Engineer: The target is the sulfurtransferase complex subunit TusB from Shewanella: MILHHIQTSTMSDDALNTCLRYIHPTDSILLSSDAVNCLLQTQWQQRLANIKLFVLQDDLVARGLFERLMMLANKTASSFDIIDYSQFVEQSLLHDKVITW

The starting binder is a nanobody: EVQLLESGGGEVQPGGSLRLSCAASGFTVSDRVMSWYRQAPGKQREWVSTIYVGGSTEYAESVKGRFTISRDNAKNTLYLQMSSLRAEDTAVYYCAAPKARVPGRISPDESYFGYWGQGTLVTVKP

Predicted complex (target, then binder):
């Protein structure tokens, strides 16, 4: 059970695409930094729908996206967890390893 | 499938008490921000109370000191204990939760809440 950490925008590189090619159904994804923006796009909402997904609260707040993502979560079929850094550390300890892409 | 089911509404005299229940299925109430809202006839829905993941609580000023929000994790149920009821407390009461889990406090903006019960009517007779 791997925690995949994605930090870059889908507009800047292929990190998330590459991660999705290797991800196992029991794995999780953490979106941080500019990667949090992908959830605004319907394409990525659909591709991530069946994956356990974490999003860092601080990165949403820094980009002015927290309120928008709260409302967006109500409209999508998939759910995601907004977490703080303490909870990210906790998840890292619960998974077998962390891979940063 | 997520469901929220309110119960415990009814008629009560002024100064009386009621306890509302909200049985949840499809998620765990201790993992989410949980709120009560109410809507009187012809009025906008208004926030009543919130309990956060860590157990802290907030109340609308109009109910502070009279209402108590709580939860029972074993029964996966949210409660609202109402006392010193007044005519202005007459409304349909809804429990609600955001679809996203969040680590902290959120404003009582109902647009952040995606799971809603069907409501239970509380009538405080004159």
């Amino acid at each position: 059970m791997i925690l995949h950490h994605i930090q870059t925008s889908t507009m800047s590189d292929d990190a998330l695409n590459t991660c999705l090619r290797y991800i196992h159904p029991t794995d999780s994804i953490l979106l941080s930094s500019d990667a949090v923006n992908c959830l605004l796009q319907t394409q990525w909402q659909q591709r991530l729908a069946n994956i356990k997904l974490f999003v860092l609260q601080d990165d949403l707040v820094a980009r002015g996206l927290f309120e928008r993502l709260m409302m967006l979560a109500n409209k999508t079929a998939s759910s995601f967890d907004i977490i703080d850094y303490s909870q990210f550390v906790e998840q890292s300890l619960l998974h077998d390893k962390v891979i940063t892409w | 499938e997520v469901q929220l089911l309110e119960s415990g509404g009814g008629e009560v005299q002024p100064g009386g008490s009621l306890r509302l229940s909200c049985a949840a299925s499809g998620f765990t109430v201790s993992d989410r921000v949980m709120s009560w809202y109410r809507q009187a006839p012809g009025k906008q829905r208004e926030w009543v109370s919130t309990i956060y993941v860590g157990g802290s609580t907030e109340y609308a000023e109009s109910v502070k000191g009279r209402f108590t929000i709580s939860r029972d994790n074993a029964k996966n149920t949210l409660y609202l204990q109402m006392s010193s009821l007044r005519a202005e407390d007459t409304a349909v009461y809804y429990c609600a939760a955001p679809k996203a889990r969040v680590p902290g406090r959120i404003s009582p903006d109902e647009s952040y809440f995606g799971y809603w019960g069907q409501g239970t009517l509380v009538t405080v007779k004159p």

Where do they meet?

Analyst: The binder's CDR3 loop lies against a target helix carrying F66, E67, M70 and N74, and a strand running from D81 to I83. Numbering is sequential along each chain; residues named from 98 upward are the binder's, and lower numbers are the target's. Nothing is measured in a lab: every structure and effect is a computed prediction.

Engineer: Round one pairs R101->E with G114->A. R101 makes a salt bridge to target D81 and a backbone hydrogen bond to I82, while the G114 backbone bonds to N74. Is this variant going to bind worse?

Analyst: Yes, far worse in the prediction, with no reliable placement on the target. Glutamate probably repels D81, though either swap could be responsible.

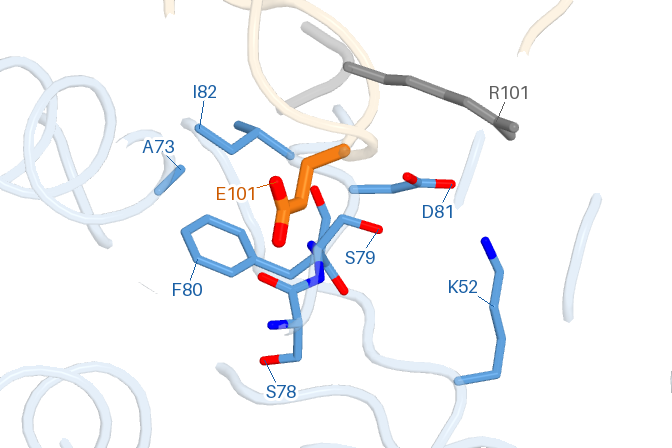
R101->E overlaid on the earlier pose near target K52 and D81, with the old side chain gray, the new one orange and target residues blue. The close-ups each come from a single predicted structure, whose polar contacts are dashed; the discussion ignores those that don't recur across predictions.

Engineer: P98 rests against target M70. Does P98->I bind more tightly than the running best?

Analyst: No, predicted binding is far weaker, and the pose is uncertain. Proline may hold the base of the loop in a shape that isoleucine disturbs.

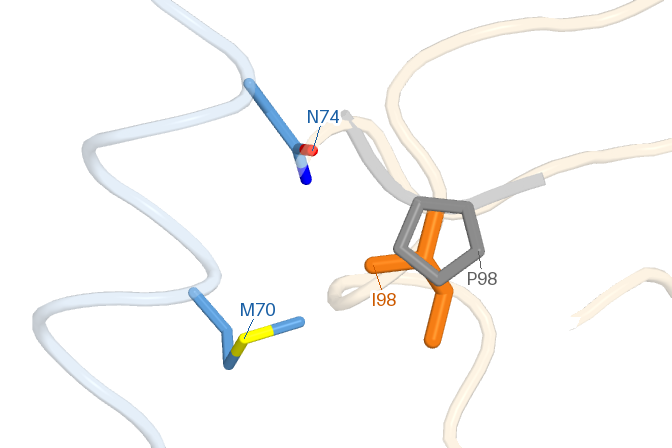
P98->I beside target M70 and N74.

Engineer: What would you expect from R101->Y with G114->D, again changing the partners of target D81 and N74?

Analyst: Expect much weaker binding. No dependable pose emerges. Tyrosine cannot form the salt bridge, a plausible cost, but the aspartate may also contribute.

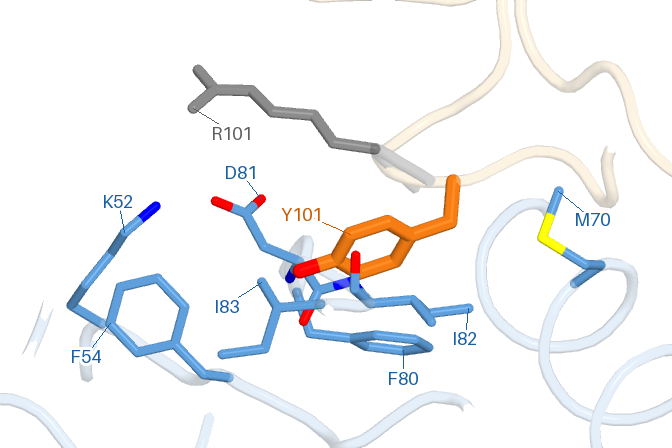
R101->Y overlaid on the earlier pose near target K52, D81 and I82.

Engineer: P103 touches target Q57 and I82 through D84; Y112 lies against E67, M70 and M71. True or false: P103->H with Y112->R would outperform the running best.

Analyst: False, it is predicted to underperform. H103 hydrogen-bonds to D81 and the I82 backbone, and R112 forms a salt bridge with E67. However, packing against M70, M71 and A73 diminishes, which may outweigh those polar gains.

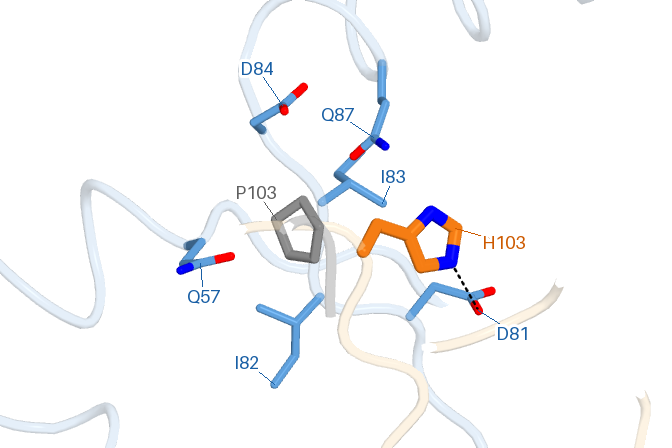
P103->H near target D81, I83 and Q87.

Engineer: V102 nestles among target F66, M70 and I82, and G114 bonds to N74. Is V102->L with G114->K favorable?

Analyst: No, the prediction is strongly unfavorable, with no trustworthy pose. Leucine may crowd that hydrophobic patch, but its effect cannot be separated from the lysine's.

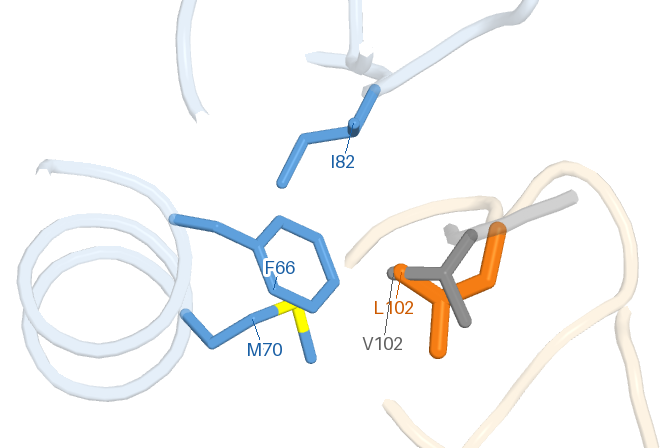
V102->L among target F66, M70 and I82.

Engineer: Is V102->M alone, in that same patch, going to bind worse?

Analyst: Yes, worse as modelled. Methionine keeps F66 and M70 but loses I82, suggesting that short, branched valine fits better than a long, flexible chain.

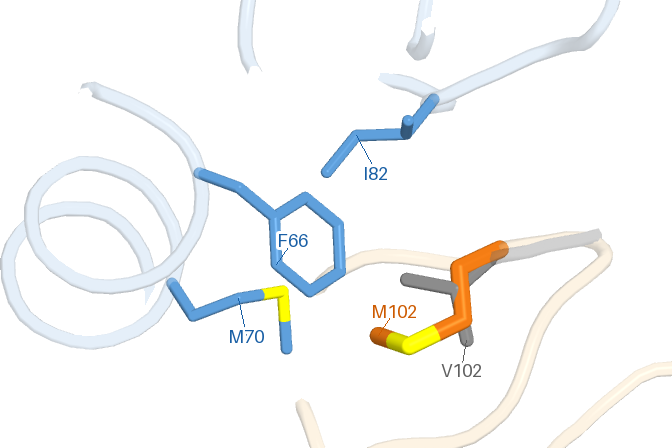
V102->M with target F66, M70 and I82.

Engineer: Take P103->T, where proline meets the target strand, and G114->H, where glycine bonds to N74. Does that bind more tightly?

Analyst: No, predicted binding is essentially unchanged, so the start remains the running best. T103 hydrogen-bonds to the I82 backbone and H114 leans on N74. Lost packing elsewhere along the helix may cancel any gain.

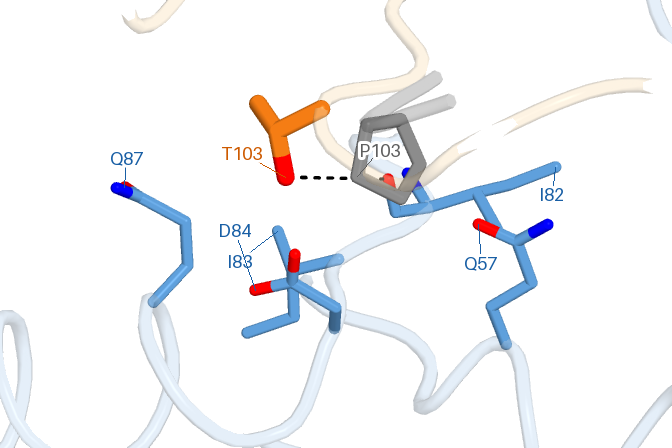
P103->T near target I82, I83 and Q87.

Engineer: What would you expect from P103->V alone, replacing the ring that touches target Q57 and the strand?

Analyst: Expect weaker binding. V103 gains the backbone bond to I82 and touches Q87, but neighboring V102 loses F66 and I82, which is probably the greater cost.

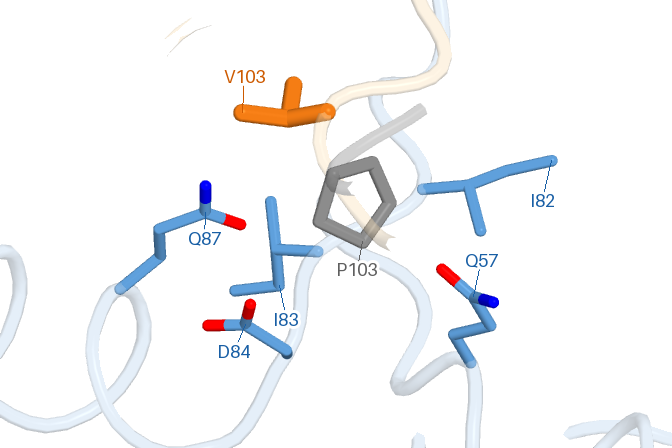
P103->V near target Q57, I82 and Q87.

Engineer: A100 only grazes target M70, A73 and F80, while V102 contacts F66, M70 and I82. True or false: A100->W with V102->F would outperform the running best.

Analyst: False, it is predicted to fall far short, and it has no convincing pose. Two large rings may be more than the space between helix and strand can hold.

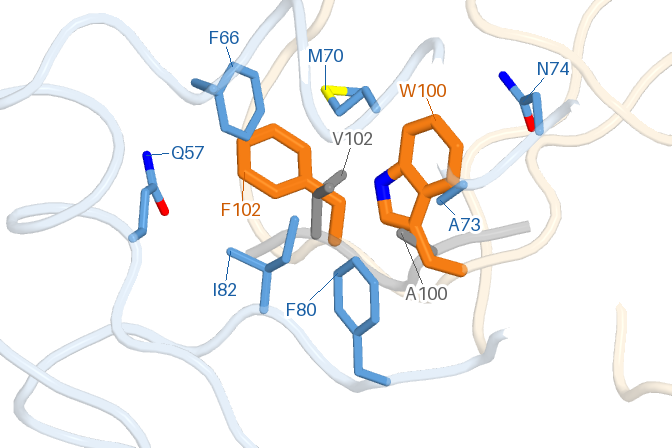
A100->W and V102->F amid target F66, M70, F80 and I82.

Engineer: Back at the proline against target Q57 and I82 through D84, is P103->F favorable?

Analyst: Yes, it is predicted to be favorable and becomes the running best. F103 lies against D81, I83 and Q87, and its backbone bonds to I82. The G104 and R105 backbones now bond to Q57, and Y112 to E67, although packing on M71 is lost. Histidine reaches the same residues from 103, but comes with a second swap. The broad nonpolar ring may seat the loop better.

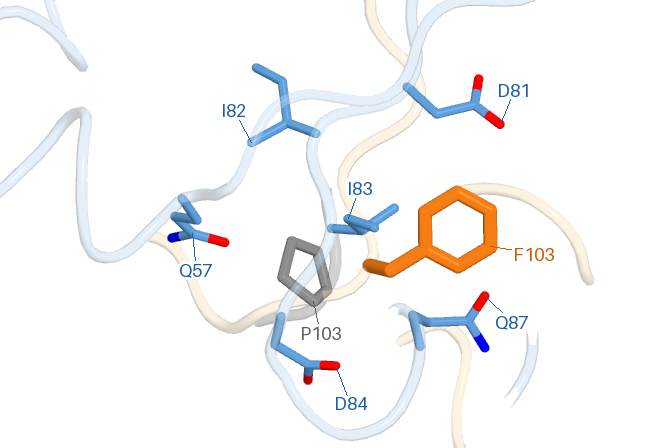
P103->F beside target D81, I83 and Q87.

Engineer: With F103 carried forward, consider R101->S and R105->P. R101 pairs with target D81, and the R105 backbone bonds to Q57. Is this going to bind worse?

Analyst: Yes, far worse by prediction, with a pose too uncertain to interpret. Serine gives up the charge, and proline, lacking a backbone NH, could disrupt the Q57 bond.

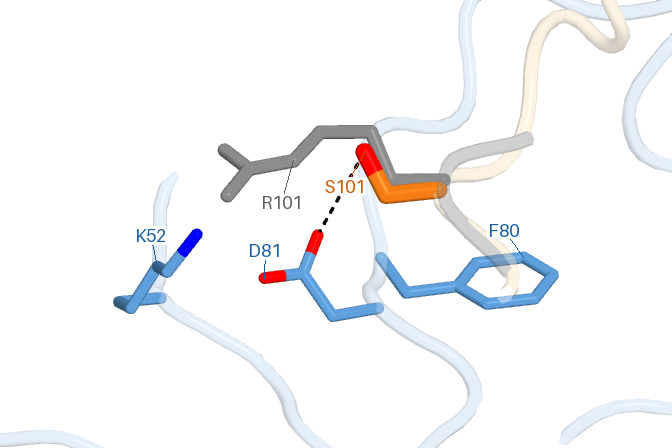
R101->S near target K52, F80 and D81.

Engineer: Besides pairing with target D81, R101 sits near the similarly charged K52. Does R101->L alone bind more tightly?

Analyst: No, computed binding is far weaker. Leucine retains the contact with D81 and the backbone bond to I82, but has no salt bridge. That attraction apparently matters more than any repulsion from K52.

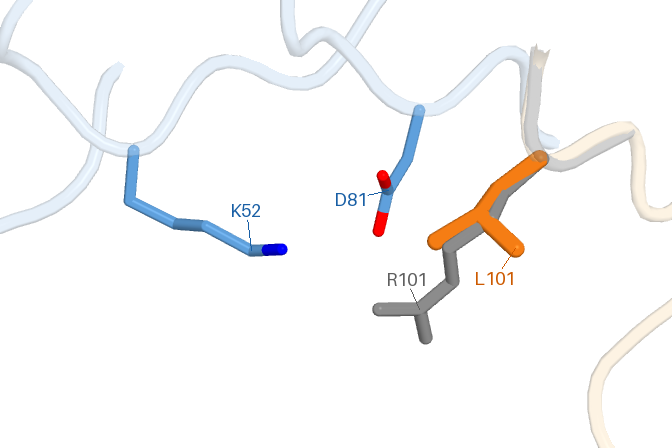
R101->L with target K52 and D81.

Engineer: What would you expect from R101->S with R105->S, replacing the arginines that meet target D81 and Q57?

Analyst: Expect far weaker binding. Both backbone bonds survive, and S101 even hydrogen-bonds to D81. A neutral hydrogen bond seems a poor substitute for the charge pair, though the swap at 105 may share the blame.

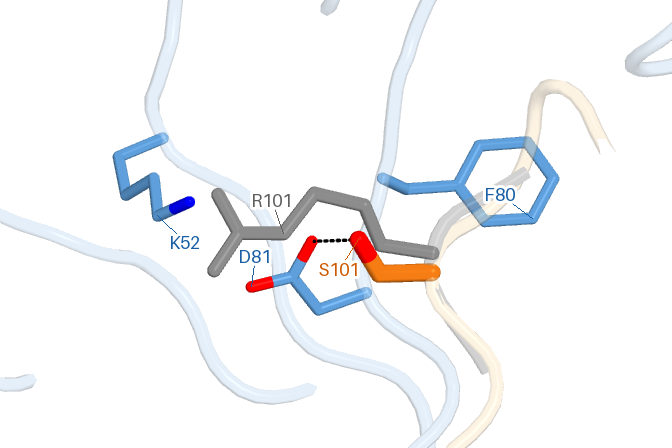
R101->S beside target K52, F80 and D81.

Engineer: P98 touches target M70, and A100 just brushes M70, A73 and I82. True or false: P98->T with A100->V would outperform the running best.

Analyst: True, it is predicted to, and both swaps carry forward. T98 keeps M70, while V100 settles against M70, A73, S78 and F80. Valine plausibly fills space that alanine leaves empty, but neither swap is seen alone.

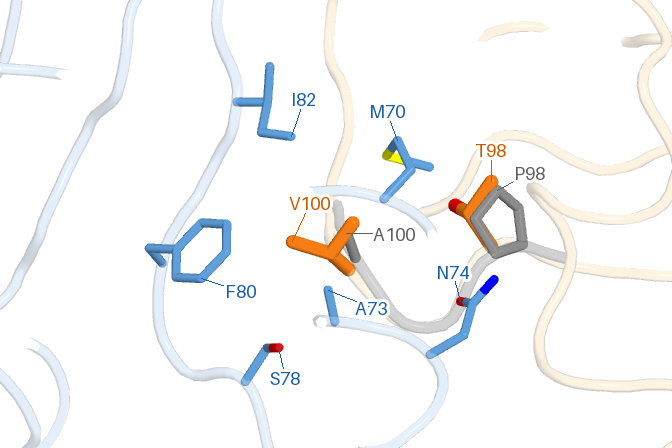
P98->T and A100->V near target M70, A73, S78 and F80.

Engineer: V100 now occupies that hollow, and V102 touches target M70 and I82. Is V100->F with V102->I favorable?

Analyst: No, strongly unfavorable as modelled. Both new side chains still contact the target, but K99 loses its hydrogen bond to the N74 backbone and G104 its bond to Q57. The added bulk probably displaces the loop.

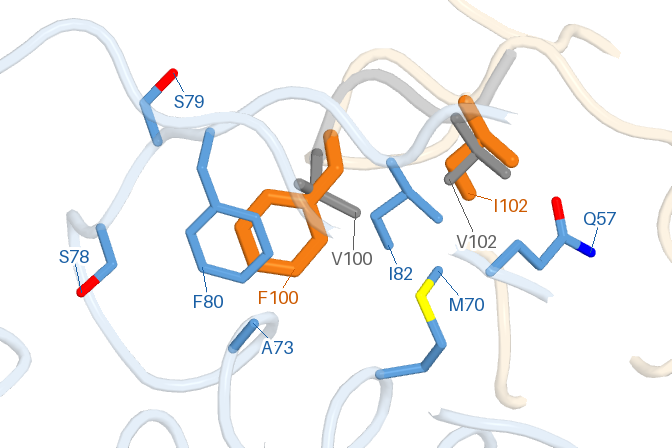
V100->F and V102->I among target M70, F80 and I82.

Engineer: Now V100->F comes with G114->K, changing the valine against target M70 and F80 and the glycine bonded to N74. Is it going to bind worse?

Analyst: Yes, the prediction is far worse. F100 touches A73, S79 and F80 but leaves M70. K114 bonds to the N74 backbone as K99 loses that bond. The ring again looks too large, though the lysine could also hurt.

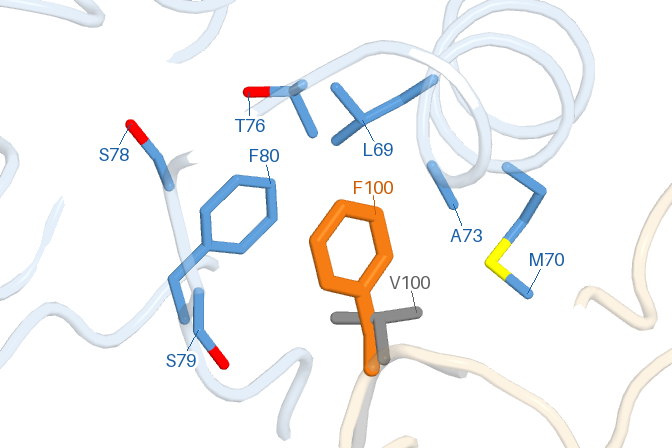
V100->F near target M70, A73, S79 and F80.

Engineer: I106 rests on target F66, and D109 sits near E67, another negative charge. Does I106->V with D109->S bind more tightly?

Analyst: Yes, it is predicted to bind more tightly and becomes the running best. V106 keeps F66, S109 and S111 both hydrogen-bond to E67, and S111 regains M71. Trading repulsion for hydrogen bonds is a likely explanation, although the valine's share is unknown.

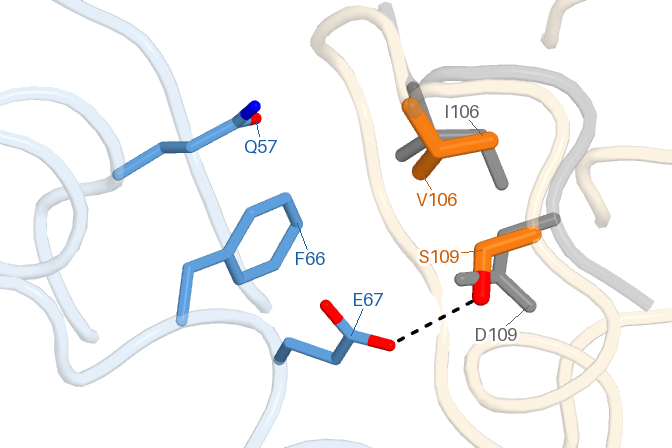
I106->V and D109->S beside target F66 and E67.

Engineer: R101 still pairs with target D81, and F103 covers D81, I83 and Q87. What would you expect from R101->L with F103->A?

Analyst: Expect much weaker binding, so neither swap is kept. The backbone bonds to I82 remain, but the salt bridge goes, A103 packs only against I83 and D84, and the serines lose their bonds to E67. Since R101->L is very costly alone, alanine's part is unclear.

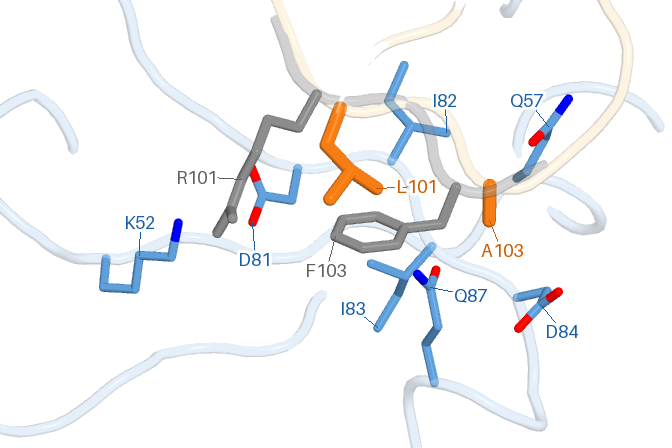
R101->L and F103->A near target D81, I83, D84 and Q87.

Engineer: Which design is best overall?

Analyst: The one carrying P98->T, A100->V, P103->F, I106->V and D109->S. It has a confidently modelled interface and is predicted to bind far better than the start: EVQLLESGGGEVQPGGSLRLSCAASGFTVSDRVMSWYRQAPGKQREWVSTIYVGGSTEYAESVKGRFTISRDNAKNTLYLQMSSLRAEDTAVYYCAATKVRVFGRVSPSESYFGYWGQGTLVTVKP

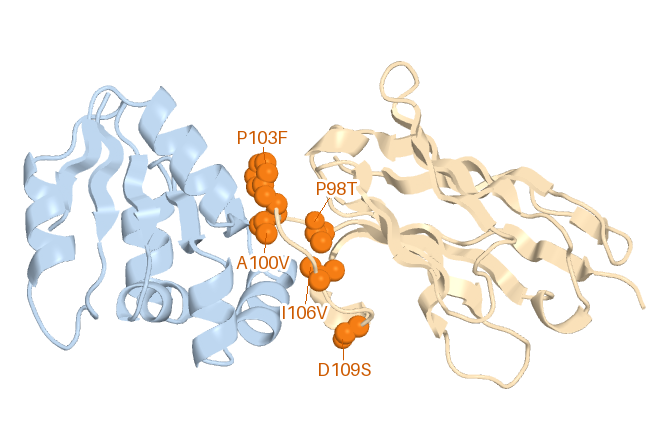
The final complex, with the target pale blue, the binder pale orange and side chains that differ from the start as orange spheres.

Engineer: What does this target want from a binder?

Analyst: The predictions favor a CDR3 that pairs with the target strand while packing against the helix. Along the strand, they favor arginine at 101 for the D81 salt bridge and phenylalanine at 103 over I83 and Q87. Both backbones bond to I82, and those of 104 and 105 reach Q57.

Between strand and helix, they favor compact hydrophobic side chains: valines at 100 and 102, against M70, F80 and I82. Along the helix, T98, V106 and Y112 cover M70 and F66, neutral serines at 109 and 111 bond to E67, and K99 and G114 meet N74.

They argue against removing the positive charge at 101, enlarging either central valine, or placing isoleucine at 98 or valine at 103. More tentatively, since these changes only come in pairs, they favor keeping Y112 and avoiding an acidic residue beside E67. Glycine is the cautious choice at 114, although one variant with histidine there is predicted to break even.